The surface that the binder covered was a patch of helices and neighboring loops on a bacterial ABM domain-containing protein. It mixed small nonpolar side chains and exposed backbone with charged groups.

The target sequence was: MIVRLWHGKTSTENAEAYMNYIMQTGVKDYRATPGNLNAQVWQKQEGDITHIWTVSWWVNIESIRAFAGKDYEKAKYYKEDKKYLLELEPTVQHYECFGEIR

The starting design, a 94-residue minibinder, was: SLSEEEEYLKSMRKSLKRLTESEDSKKAILAVFEAGLLTFFQRFVEPQGKPTKKQIELLEKAVKEVEEDIKKIKGNGYEELFEEMKEILKRFLQ

Predicted starting complex, target first:
Amino acid sequence: MIVRLWHGKTSTENAEAYMNYIMQTGVKDYRATPGNLNAQVWQKQEGDITHIWTVSWWVNIESIRAFAGKDYEKAKYYKEDKKYLLELEPTVQHYECFGEIR
Amino acid sequence: SLSEEEEYLKSMRKSLKRLTESEDSKKAILAVFEAGLLTFFQRFVEPQGKPTKKQIELLEKAVKEVEEDIKKIKGNGYEELFEEMKEILKRFLQ
Repeated sequence: MIVRLWHGKTSTENAEAYMNYIMQTGVKDYRATPGNLNAQVWQKQEGDITHIWTVSWWVNIESIRAFAGKDYEKAKYYKEDKKYLLELEPTVQHYECFGEIR
Repeated sequence: SLSEEEEYLKSMRKSLKRLTESEDSKKAILAVFEAGLLTFFQRFVEPQGKPTKKQIELLEKAVKEVEEDIKKIKGNGYEELFEEMKEILKRFLQ
């Protein structure tokens, strides 16, 4: 089982609007992709900056490639991400994951 | 309006069709197809223990539609690929 972890930062003022946006774009597309086991959004407010992570669980790398393309370590961005994100991180992290997710 | 199951299977078909463009597409198609069935079963079937008649019909239809997409692409070895896909589905339906 593979975890794909994306990180971004917004202003705290924009965090709610951005959460709604990613639930309808990236998270929706994760959940629609064959081999996606689950997807969650984690956030942490640090004053005027809010950190956001999308965390997704996958059966295998081939399923991640079905979502992200051949170069799956590159971050996938949607049309309005630039409106909210303070920076666009170019890559995402992948981890082998052991144990059950319920 | 499509059901959640139908939308998932439509997305799987789209993903599999795109993989036919890669150089080692057969292995990738089988891996994604099996992973897609695993997650379909975990998400939609395991809550009630067995696939419903409707779910079986949707799965069989989805496999037939993928065969149609694969056939439109050139030539050799896709019949074997499709037979392997049918065997994978058969194992899930046992």

The binder met this patch with its first two helices. Every structure and binding outcome here came from computation, and none was measured.

## Trial 1

Ala31→Glu/Val32→Ile was expected to weaken the complex. On the binder's second helix, both original residues had rested against target Glu62, with Val32 also touching target Pro34. The variant could not be placed reliably, so its contacts offered no explanation, and the starting design remained the incumbent.

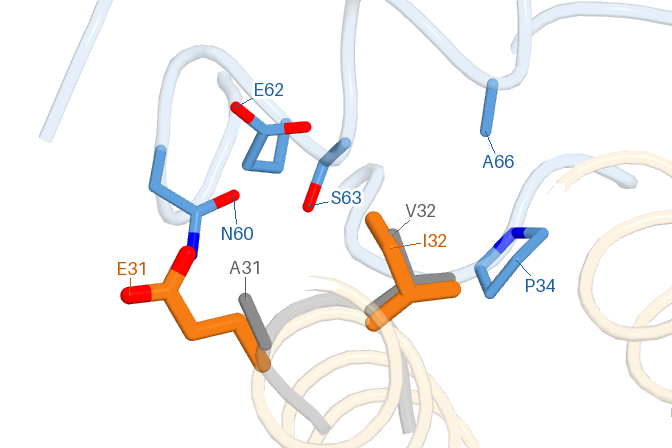
Ala31→Glu/Val32→Ile is shown near target Pro34 and Glu62, with old side chains gray, new ones orange and target residues blue. Only one of the repeated predictions is pictured each time, with dashes for its possible hydrogen bonds; the text follows the consensus of the predictions, so the two can differ.

## Trial 2

With Val32→Ile/Ala35→Tyr built in, the binder became a tighter predicted partner and the new incumbent. Ile32 added target Ser63 to valine's contacts, while Tyr35 reached beyond target Val59 to Pro34 and Gly35. The binder shifted, gaining first-helix contacts but losing hydrogen bonds to target Gly35. The larger side chains may have covered the loops better.

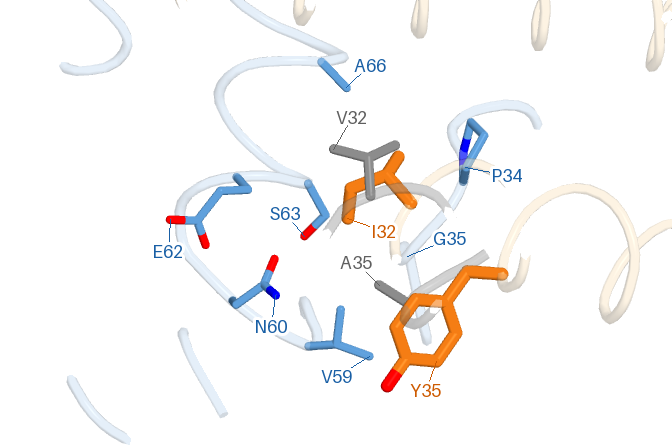
Val32→Ile/Ala35→Tyr is shown with target Pro34, Gly35, Val59 and Ser63.

## Trial 3

With Ser11→Trp/Ser22→Gln, predicted binding went down. On the first helix, Trp11 traded serine's hydrogen bond to the target's Ala32 backbone for bonds to Asp29 and Thr33 and broader packing. Gln22 added bonds to target Arg65 and Lys70. Binder Tyr35 left target Pro34, but the otherwise richer contacts did not explain the decline.

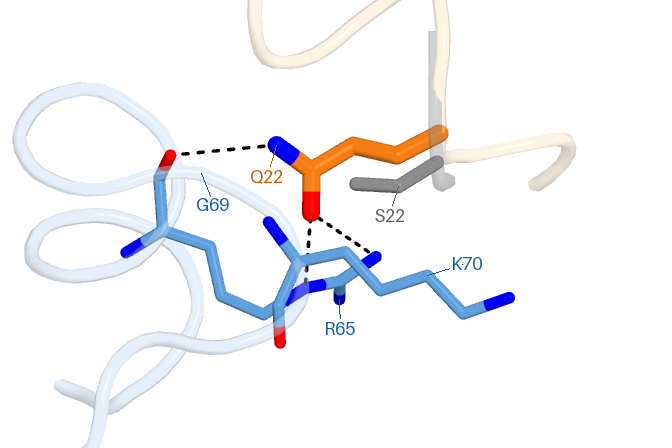
Ser22→Gln appears beside target Arg65, Gly69 and Lys70.

## Trial 4

In terms of modelled binding, Tyr35→Trp/Arg43→Tyr was a step backward. Trp35 exchanged target Pro34 for Leu37. Farther along the second helix, Arg43 had hydrogen-bonded to the backbone of target Arg31, a residue that tyrosine only grazed. Losing that bond may have outweighed the relief from neighboring positive charges.

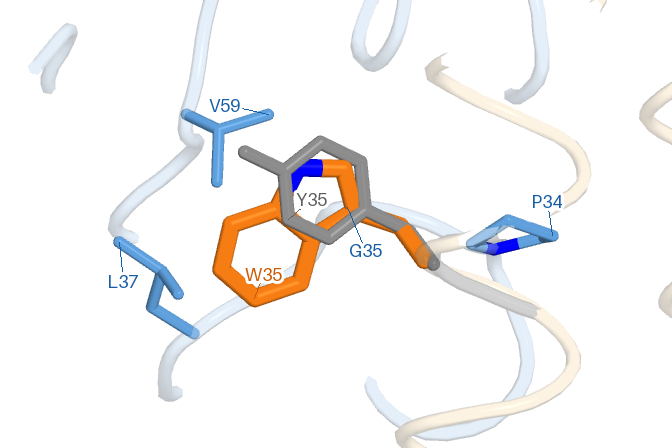
Tyr35→Trp appears with target Pro34, Gly35, Leu37 and Val59.

## Trial 5

Ser11→Thr/Met12→Arg/Ser15→Ala/Gly36→Leu was expected to weaken the complex greatly, and no dependable arrangement emerged. The serines had contacted target Ala32 and Ala66, while Met12 lay against target Pro34 and Gly36 just brushed it. Charge or extra bulk beside that nonpolar ring may have been hard to accommodate.

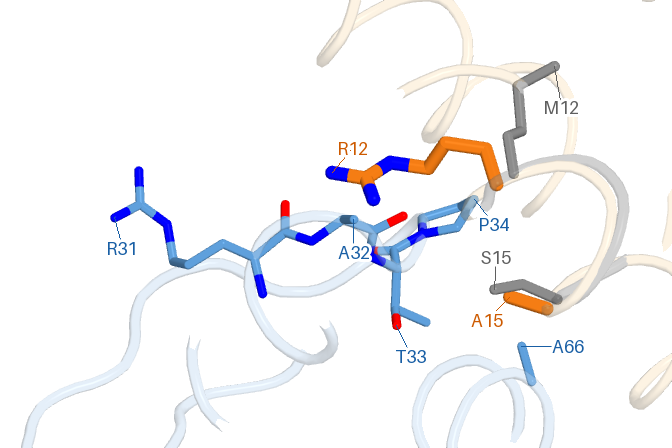
Met12→Arg/Ser15→Ala is overlaid on the earlier design's pose, near target Pro34 and Ala66.

## Trial 6

Given Glu5→Asp/Ser11→His/Ser22→Ala/Glu23→Thr, the target was predicted to find the binder a tighter partner, and all four changes were carried forward. His11 kept serine's bond to the target's Ala32 backbone, added one to Asp29, and nestled against both residues and Thr33. A compact ring with two nitrogens plausibly suited this polar spot.

Ala22 lay against target Arg65 and Lys70, without the earlier backbone bond. In the binder's loop, Thr23 gave up a salt bridge to target Arg65 but removed a negative charge near target Glu62, which binder Ala28 now touched. Position 5 made no lasting contact either way. No single change could be credited.

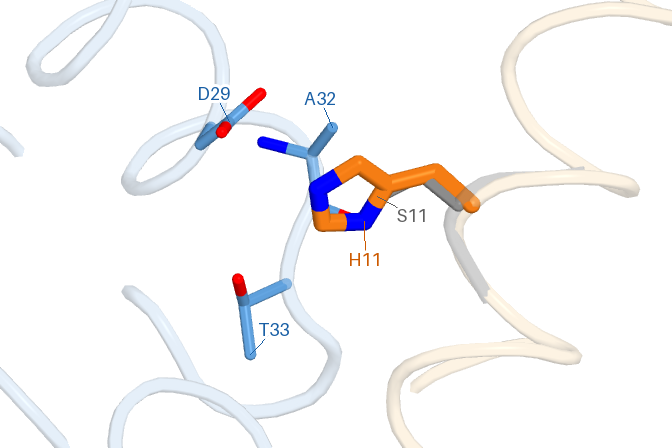
Ser11→His is shown with target Asp29, Ala32 and Thr33.

## Trial 7

With His11→Gln/Tyr35→Met, computed binding fell sharply. Gln11 lost histidine's hydrogen bonds and touched only target Ala32, while Met35 held target Val59 but let go of Pro34 and Gly35. Flexible chains apparently covered these surfaces less well than the rings had.

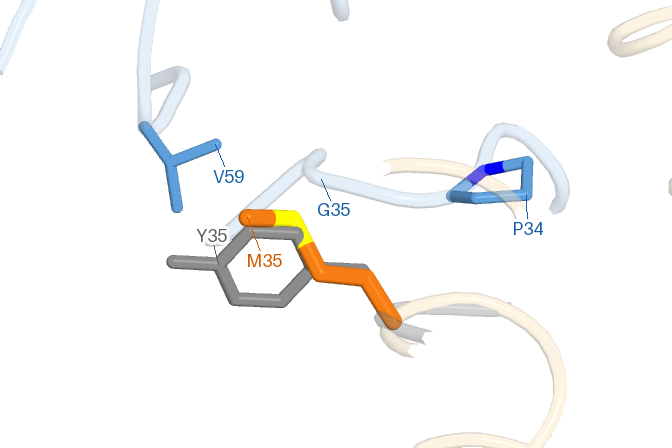
Tyr35→Met appears beside target Pro34, Gly35 and Val59.

## Trial 8

For predicted binding, His11→Ser/Ala28→Glu/Tyr35→Ser/Arg43→Asn was a long step backward, leaving the binder's placement uncertain. The changes removed both rings, shortened the side chain that had reached target Arg31, and put an acid where Ala28 had met target Glu62. Any of these could have contributed.

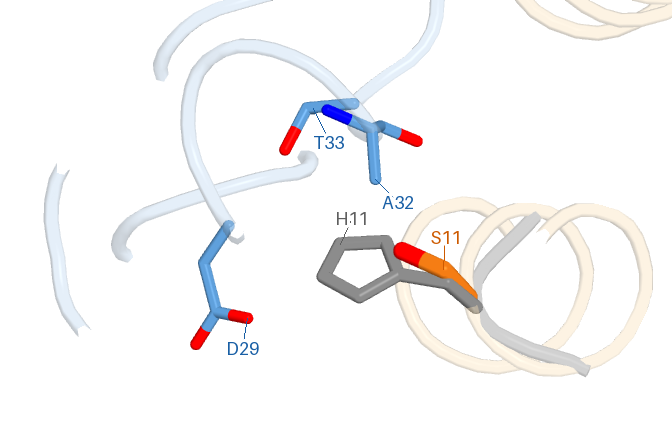
His11→Ser is overlaid on the earlier design's pose, beside target Asp29, Ala32 and Thr33.

## Trial 9

Ile32→Met/Arg43→Lys was expected to leave the complex much weaker, and gave no trustworthy model of it. Although both swaps were conservative, methionine lacked the branched shape that had fitted against target Pro34, Glu62 and Ser63, and lysine may not have reproduced arginine's bond to the target backbone.

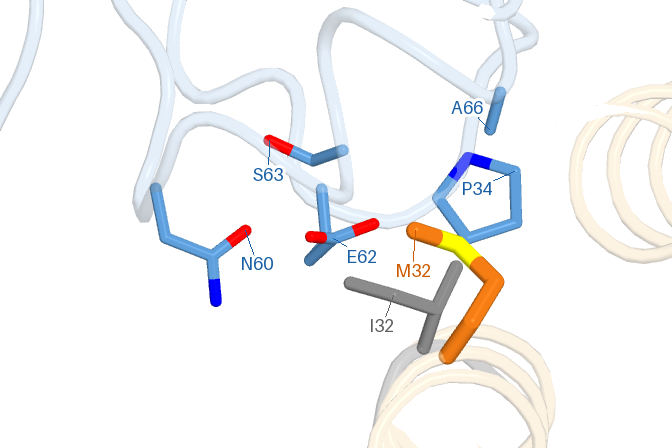
Ile32→Met is shown near target Pro34, Glu62 and Ser63.

## Trial 10

With Tyr8→Trp/His11→Asp/Leu19→Lys/Arg43→Glu built in, the binder became a far looser predicted partner, with no settled position. On the first helix, Tyr8 had touched target Ala32, and Leu19 had touched target Glu62 and Ala66. Asp11 might have repelled histidine's former partner, target Asp29, and Glu43 could not donate arginine's hydrogen bond.

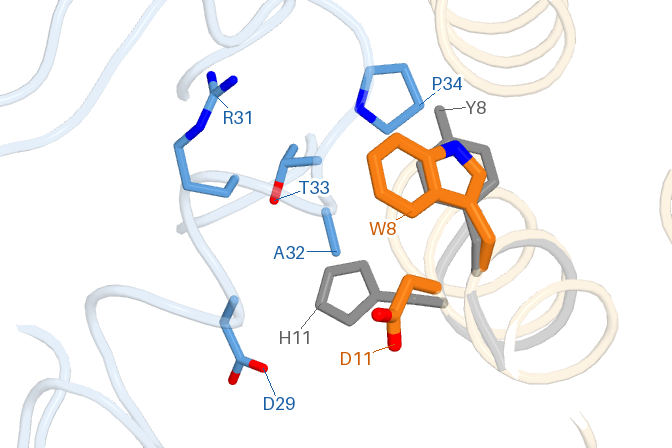
Tyr8→Trp/His11→Asp is laid onto the earlier design's pose, near target Asp29, Ala32 and Pro34.

## Trial 11

With Tyr8→Phe/Leu19→His, modelled binding dropped steeply, and the new contacts could not be established. Phenylalanine removed a hydroxyl from the ring beside target Ala32. Histidine brought polarity to leucine's place against target Glu62 and Ala66, perhaps spoiling a nonpolar fit, though the two effects were not separated.

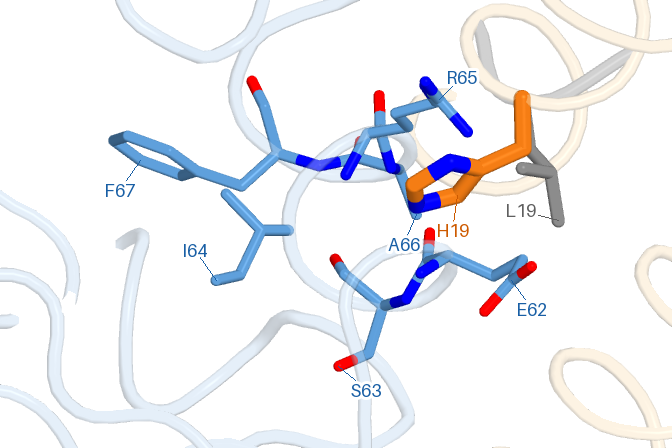
Leu19→His is laid onto the earlier design's pose, beside target Glu62, Arg65 and Ala66.

## Trial 12

In terms of computed binding, His11→Ser/Tyr35→Met was a step back from the incumbent. Met35 again touched only target Val59. Ser11 lost target Asp29 and Thr33 but kept the bond to the Ala32 backbone. Glutamine had lacked that bond in the otherwise identical variant of trial 7, which may explain the larger loss there.

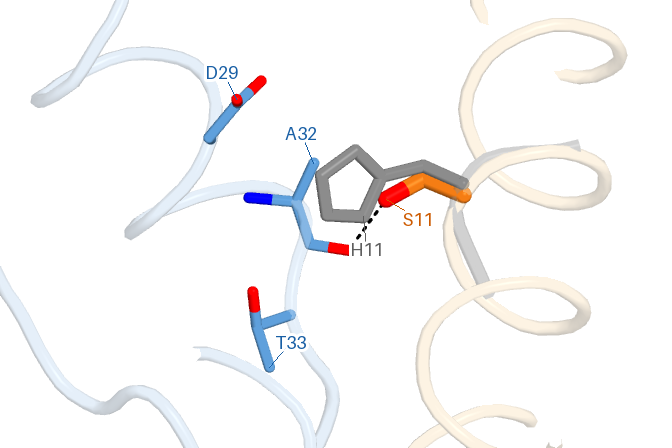
His11→Ser appears with target Asp29, Ala32 and Thr33.

## Trial 13

Ala28→Thr/Gly36→Val was expected to weaken the complex severely. These tiny second-helix residues had sat next to target Glu62 and Pro34, respectively. Branched replacements may have crowded the interface or disturbed the helix, but there was no reliable bound structure to check.

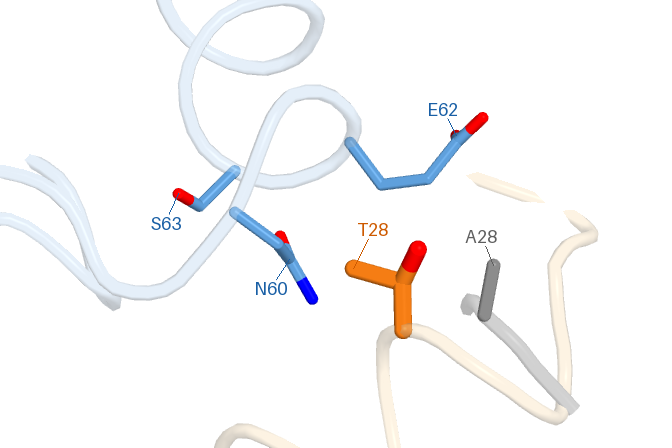
Ala28→Thr is shown beside target Asn60, Glu62 and Ser63.

## Trial 14

Given Ser15→Glu/Ala28→Leu/Ile32→Val/Arg43→Gln, the target was predicted to find the binder a much looser partner, and their arrangement was unresolved. Ser15 had fitted against target Pro34 and Ala66, and Ala28 against target Glu62, so larger residues may have lacked room. The contacting side chains at binder positions 32 and 43 were also shortened.

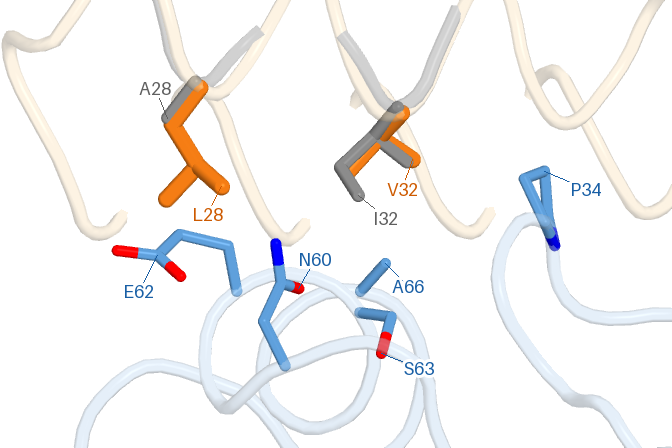
Ala28→Leu/Ile32→Val is overlaid on the earlier design's pose, near target Pro34, Glu62 and Ser63.

## Trial 15

With His11→Gln/Gly36→Asp, predicted binding went far down, and no convincing placement was found. Likely costs were the loss of histidine's bonds to target Asp29 and Ala32, and the arrival of a charge where glycine had skimmed target Pro34.

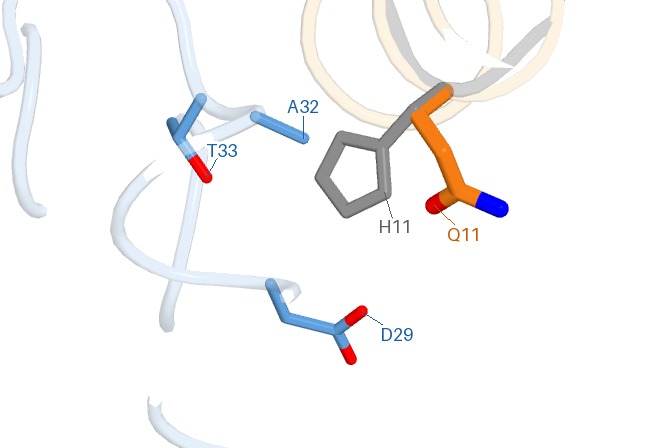
His11→Gln is laid onto the earlier design's pose, with target Asp29, Ala32 and Thr33.

## Trial 16

For modelled binding, Leu16→Met/Ala31→Glu was an improvement over the incumbent, and both changes were kept. Binder position 16 had no persistent target contact before or after, and Glu31, replacing an alanine by then out of contact, only grazed target Asn60. Binder Arg18 lost packing with target Phe67 and Ala68, as did binder Tyr35 with target Pro34. The contacts did not explain the gain.

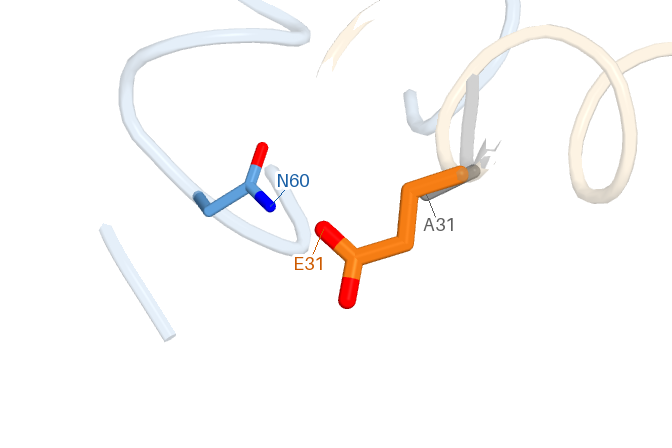
Ala31→Glu appears beside target Asn60.

## What the target wanted

The best design came from trial 16 and also carried the changes of trials 2 and 6. It was predicted to bind far better than the start, with a confidently modelled interface.

Its sequence was: SLSEDEEYLKHMRKSMKRLTEATDSKKAILEIFEYGLLTFFQRFVEPQGKPTKKQIELLEKAVKEVEEDIKKIKGNGYEELFEEMKEILKRFLQ

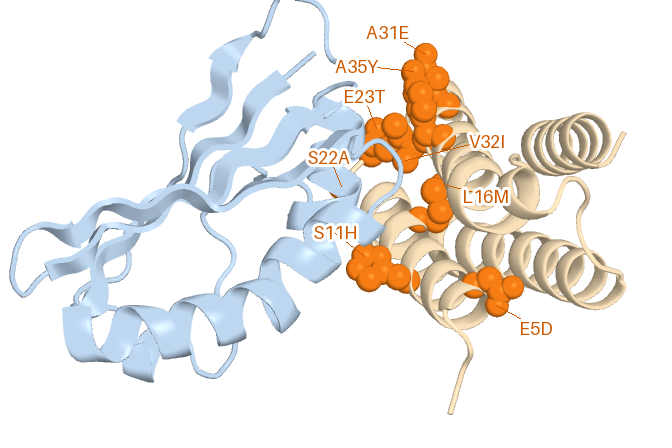
The whole final complex shows the target in pale blue and the binder in pale orange, with side chains that differ from the start as orange spheres.

Because changes always came in groups, preferences at single positions remained inferences. Binder Glu31, for example, appeared in both a losing and a winning variant.

On the binder's first helix, the predictions favored histidine at 11, hydrogen-bonding to target Asp29 and Ala32. Its supporting residues were aromatic Tyr8, nonpolar Met12 and Leu19, small Ser15 and Ala22, and Arg18, which bonded to the target's Ala66 backbone. On the second helix, they favored branched Ile32 against target Pro34, Glu62 and Ser63, a tyrosine ring at 35 over target Gly35 and Val59, and arginine at 43 to reach the target's Arg31 backbone.

The predictions went against variants that enlarged binder Ala28 or Gly36, put charged or polar groups in place of Met12 or Leu19, or replaced His11, Tyr35 or Arg43. Overall, they favored small residues at the tight spots, moderately sized rings over the loops, and hydrogen-bond donors facing the target's exposed backbone.